# A nanobody against an Eggerthellaceae nucleotidyltransferase

The target was a nucleotidyltransferase from Eggerthellaceae.

Target sequence: MESFEGDGVLDRKTIEYFTVSLAKKYGAKKVSLFGSYARNEATADSDIDILLDKGEIRGMGVLDFQEELASKLGKKVDVVTTVGASERFLKKIERDEVVLYEAS

Starting nanobody: QVQLVESGGGLVQAGGSLRLSCAASGYTLNIPFVGWFRQAPGKEREGVAAMTGFISLILYADSVKGRFTISRDKGKNTVYLQMDSLKPEDTATYYCAAYGRRKGGVFKRQWGQGTQVTVSS

All structures and binding outcomes described here were predicted by a computational model, and none was measured.

## CDR3, CDR2 and the target's helical face

The first mutant carried F107Y in the binder's CDR3 (numbered sequentially along the chain), and the calculation strongly disfavored it relative to the starting nanobody. F107 had rested against K76, a loop residue of the target. Tyrosine added only a hydroxyl, yet the binder could no longer be placed with confidence, perhaps because the site had no room or partner for a polar ring tip. The starting sequence remained the working design.

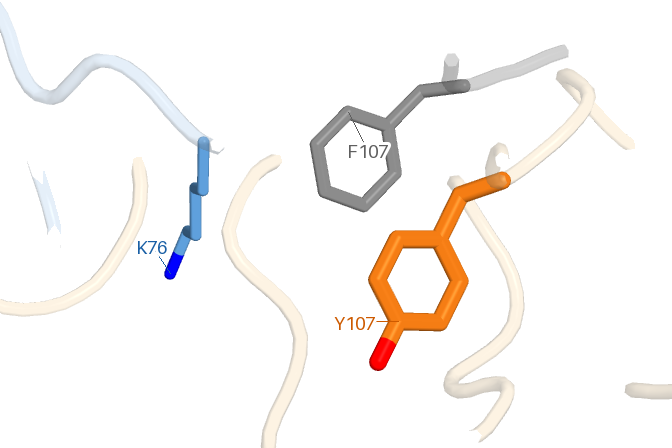
The F107Y swap near target K76, laid onto the earlier pose, with the old side chain in gray, the new one in orange and the target in blue. The close-ups each come from a single predicted structure, whose polar contacts are dashed; the description keeps to bonds found in a majority of the models.

Y99S, also in CDR3, was heavily disfavored as well. The binder's Y99 had both lain against E67 on a target helix and made a hydrogen bond to it. Serine kept a hydroxyl, but probably on too short a side chain to reach the glutamate or fill the space left by the ring. No reliable pose emerged.

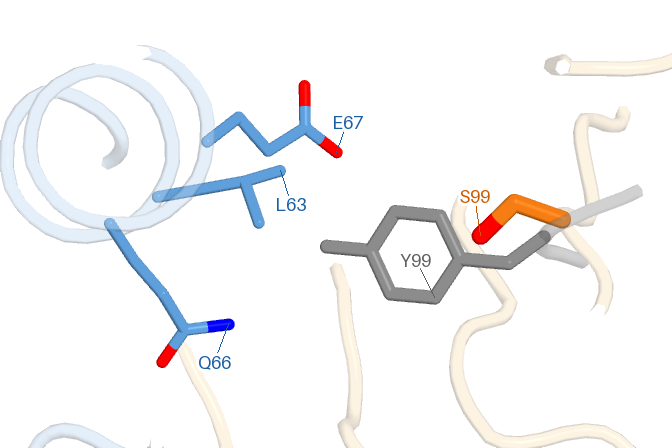
The Y99S swap, with target residues L63, Q66 and E67.

In CDR2, the swap L59W was disfavored by a wide margin. The leucine had made hydrophobic contact with V62 and L63 on the target's helical face, whereas the tryptophan mutant had no dependable docking geometry. A large, rigid indole may have been unable to fit a surface that accommodated a smaller branched side chain.

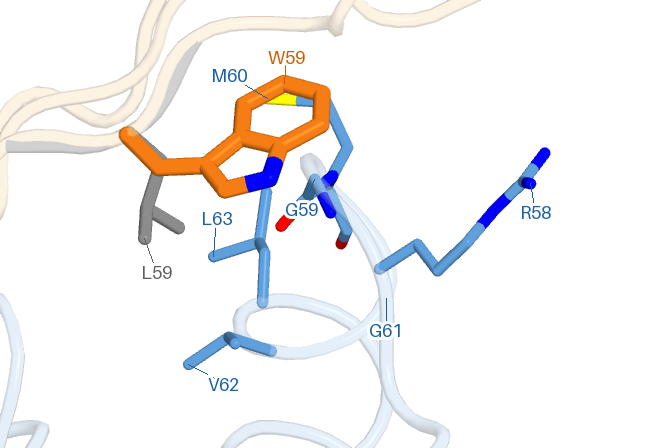
L59W laid onto the earlier pose, beside the target stretch from R58 to L63.

The calculation also came down hard against G105V in CDR3. The binder's glycine had only grazed target A70, G74 and K75, where a helix gave way to a loop, and with valine the placement of the binder became uncertain. Such light contacts did not explain so large an effect. Valine may have crowded the target, or CDR3 may have needed a backbone conformation that glycine adopts easily.

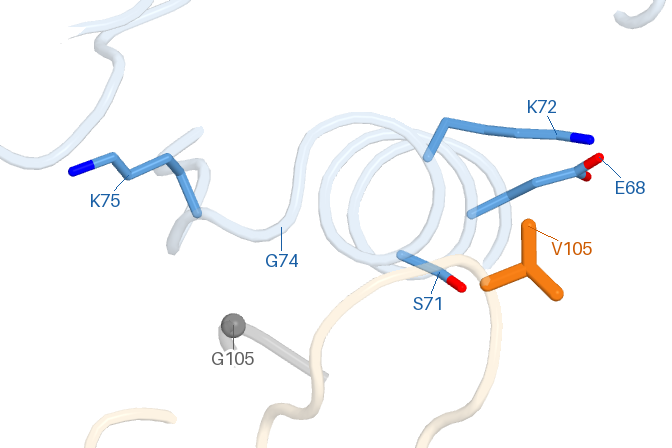
G105V laid onto the earlier pose, near target S71, G74 and K75.

T52R, in CDR2, was strongly disfavored. The threonine had sat just within reach of target L63 and Q66, and the arginine mutant yielded no trustworthy complex. Although the target offered acidic residues in this region, a long, charged side chain plausibly needed more space than this position allowed.

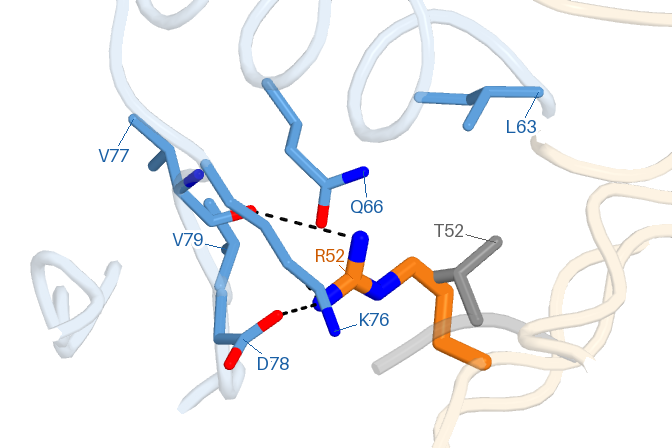
The T52R swap, with target L63, Q66 and the stretch from K76 to V79.

## CDR3 and the acidic pair D64 and E67

The mutant R109I was sharply disfavored by the calculation. In the working design, R109 of CDR3 formed salt bridges with both D64 and E67, about one turn apart on the target helix. Arginine's broad, positively charged end suited such a pair of carboxylates. Isoleucine had neither the charge nor the reach, which likely explained why the model could not settle on a pose.

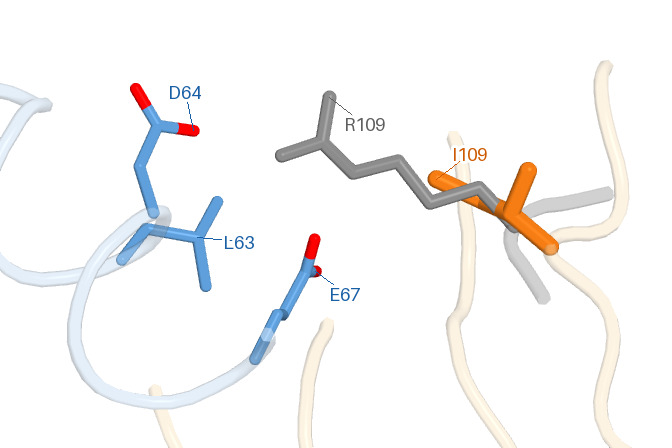
R109I laid onto the earlier pose, with target L63, D64 and E67.

Y99F was a much smaller chemical change, but it too was strongly disfavored. Phenylalanine retained the ring that had leaned on target E67 and lacked only the hydroxyl that had bonded to it. The binder's position again became unreliable. Taken with Y99S, this suggested that the site needed both parts of tyrosine: a hydrogen bond donor and a ring to hold it in place.

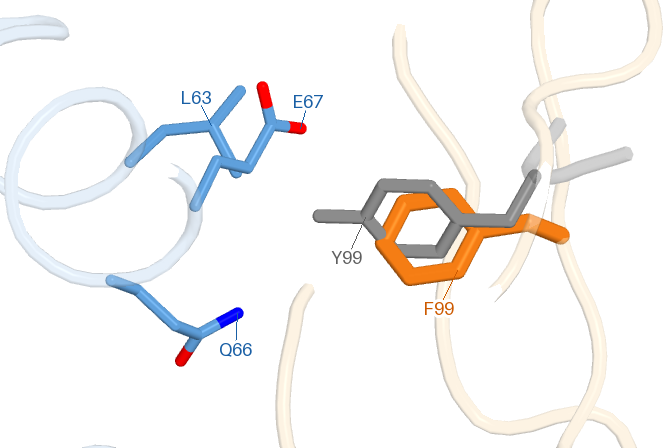
The Y99F swap beside target L63, Q66 and E67.

## The target strand around V79

The calculation disfavored the CDR2 swap L57Y, though less severely than the preceding ones. The binder's leucine had lain against V79 on a target strand. Tyrosine instead met target T81 and G84 and formed a hydrogen bond to the target's K54, while binder L59 gained contact with target M60. These additions apparently did not repay the loss of the leucine's fit, and the working design stayed unchanged.

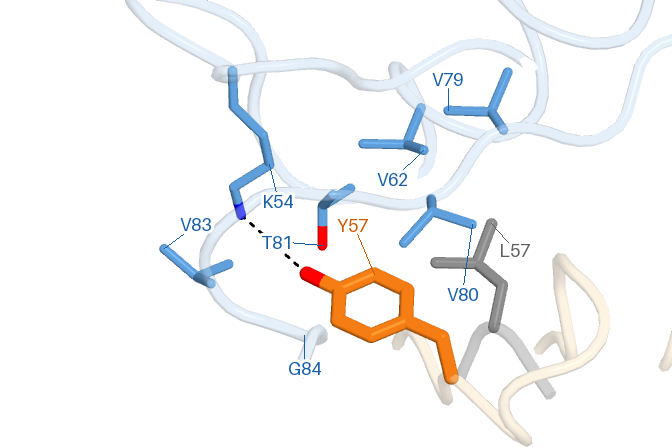
The L57Y swap among target residues including K54, V79, T81 and G84.

## CDR3 between the helix and the K76 loop

R109L was heavily disfavored. Like isoleucine, leucine could not replace the binder's salt bridges to target D64 and E67, and no credible pose was found. Since two differently branched hydrophobic residues fared alike, the missing arginine seemed a better explanation than the shape of its replacement.

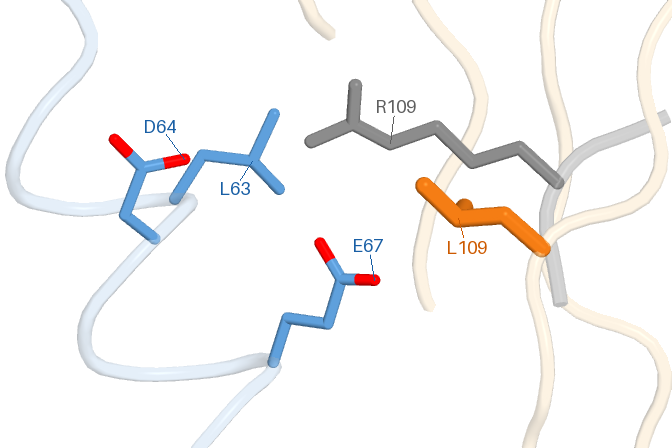
The R109L swap, with target L63, D64 and E67.

Enlarging a CDR3 ring through F107W was also strongly disfavored. Where phenylalanine had nestled against target K76, tryptophan left the arrangement of the complex in doubt. Aromatic rings often lie well along a lysine's hydrocarbon chain, but aromatic character alone was evidently insufficient. Tyrosine and tryptophan each added both size and a polar group, so either property could have been responsible.

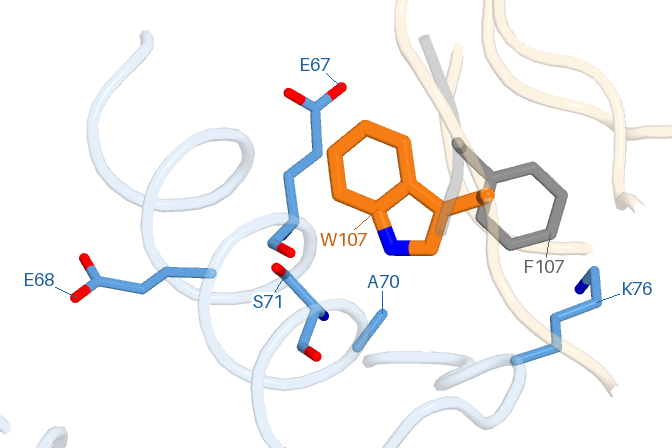
The F107W swap near target E67, A70, S71 and K76.

## CDR2 along the strands bearing D49 and D78

F54K, in the binder's CDR2, was favored by the calculation and became the new working design. The phenylalanine had made only glancing contact with target D78, and the lysine lightly touched both D49 and D78. No steady salt bridge appeared at this stage. The benefit plausibly came from placing a flexible positive charge, in place of a little-used hydrophobic ring, beside a cluster of aspartates.

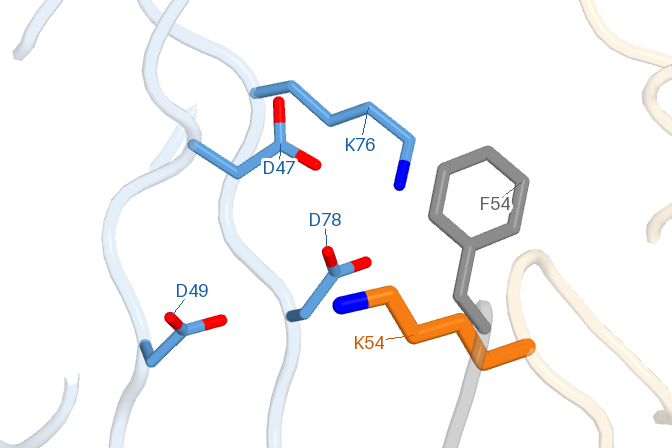
The F54K swap, with target D47, D49, K76 and D78.

Added to this design, L57D was disfavored. The binder's L57, which now rested on target V62, gave way to an aspartate that hydrogen bonded to T81, including its backbone. Elsewhere, binder T52 gained a hydrogen bond to target Q66, and binder I55 reached target A85. Losing a hydrophobic contact and partly shielding a carboxylate from water may have cost more than the new bonds returned.

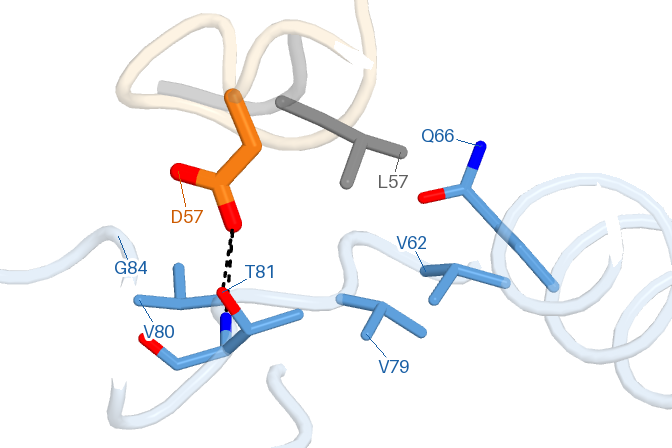
The L57D swap near target V62, Q66, V79 and T81.

## CDR1 and target L63

The calculation strongly disfavored P32L in CDR1. The proline had made no persistent contact with the target, whereas leucine reached target K76 and the pose shifted. Binder F33 came onto target L63, and binder K54 formed a salt bridge with target D47. In exchange, the binder lost V34's contact with L63 and Y99's hydrogen bond to E67. Proline may therefore have served indirectly, by holding the loop in a shape that supported those interactions.

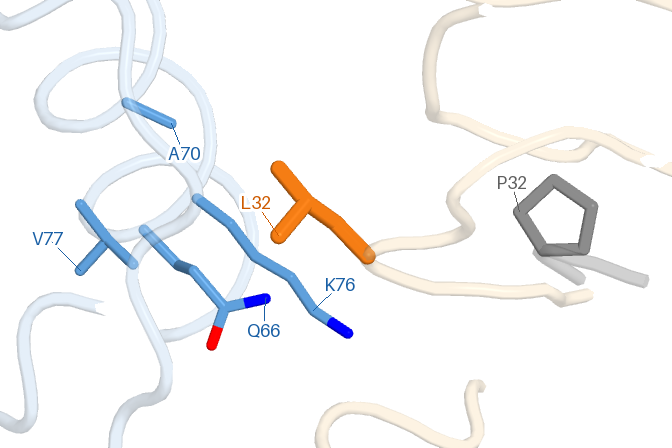
P32L, with the old binder laid onto the new pose, near target Q66, A70, K76 and V77.

The neighboring swap, F33Y, was likewise disfavored by a large margin. In the working design F33 had no lasting partner on the target. The tyrosine settled against target L63, while binder V34 lost its hold on that residue. The salt bridge from binder K54 to target D47 appeared again without rescuing the mutant. Both CDR1 swaps thus traded V34 for an aromatic ring at L63, which suggested that the valine was the better partner.

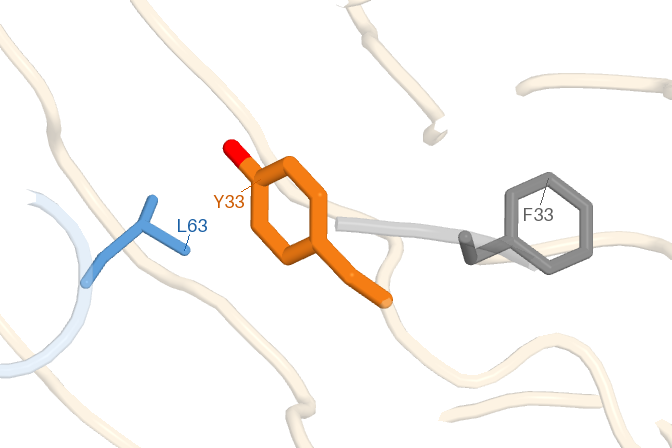
F33Y, with the old binder laid onto the new pose, beside target L63.

## CDR2 and the surface around V62 and V80

L57F was strongly disfavored relative to the working design, which still carried only F54K. Phenylalanine preserved the leucine's contact with target V62 and added one with G84, so the contacts did not account for the result. With tyrosine and aspartate also disfavored here, the simplest inference was a preference for a moderately sized aliphatic side chain.

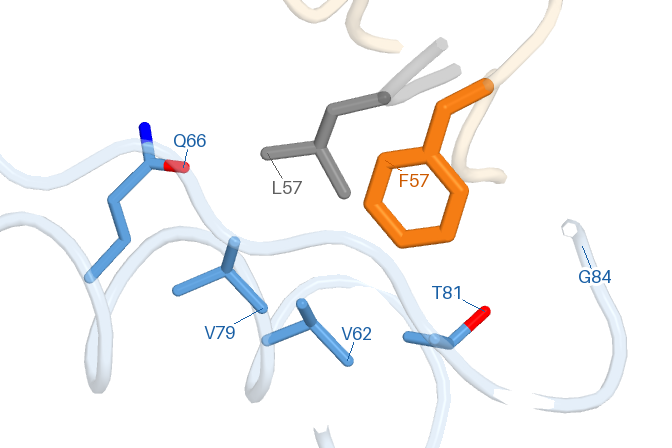
The L57F swap, with target V62, Q66, V79, T81 and G84.

The calculation favored I55F, also in CDR2, and this swap was kept alongside F54K. Binder I55 had touched target V80 and F89 in the starting complex but had no consistent contact in the working design. Phenylalanine lay against target F34, V80 and F89, as well as D49 and D78. Next to it, binder K54 gained a salt bridge to target D47 and a backbone hydrogen bond to D78. The ring seemed to fill a partly aromatic recess and thereby steady its neighbor against the aspartates.

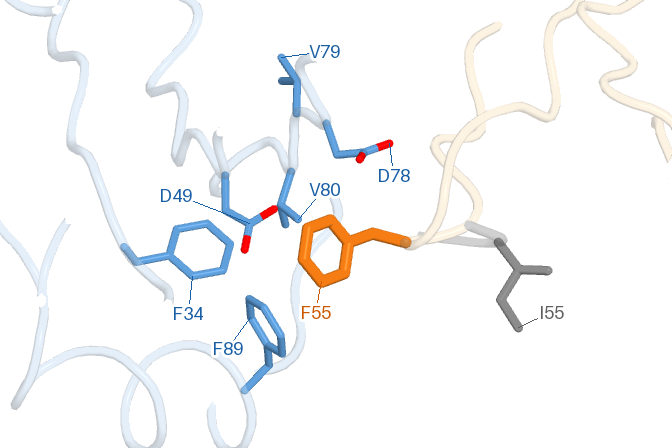
I55F, with the old binder laid onto the new pose, among target F34, D49, D78, V80 and F89.

## The interface as a whole

The best design combined F54K and I55F. It was strongly favored over the starting nanobody, and its interface was predicted with confidence.

Final nanobody: QVQLVESGGGLVQAGGSLRLSCAASGYTLNIPFVGWFRQAPGKEREGVAAMTGKFSLILYADSVKGRFTISRDKGKNTVYLQMDSLKPEDTATYYCAAYGRRKGGVFKRQWGQGTQVTVSS

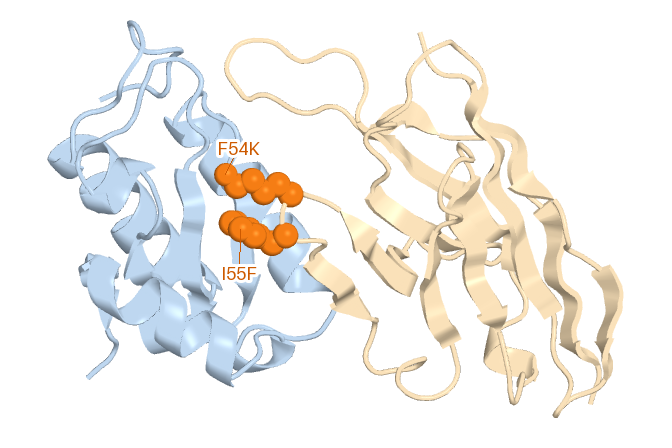
The whole final complex, with the target in pale blue, the binder in pale orange and the changed side chains K54 and F55 as orange spheres.

On the target's helical face, the predictions favored compact hydrophobic side chains next to well-placed polar ones. Binder V34, A50 and L59 covered the patch formed by target M60, V62 and L63, with L57 adding contact at V62. The acidic pair was best served by R109, bridging D64 and E67, and by Y99, offering E67 both a ring and a hydroxyl. Against target K76, phenylalanine was preferred at binder position 107.

The gains in predicted binding came from CDR2. The calculation favored a positive side chain at position 54, where lysine ultimately formed salt bridges with target D47 and D49, and an aromatic ring at position 55, facing target F34, V80 and F89.

The predictions argued against added bulk at binder positions 52, 59, 105 and 107, aromatic or acidic residues at 57, and removal of the hydroxyl at 99 or the charge at 109. They also favored leaving P32 and F33 alone, although neither steadily touched the target. New contacts were not enough by themselves, since several disfavored mutants gained them. Both favored swaps instead took a loosely engaged position and matched its chemistry to the target surface nearby.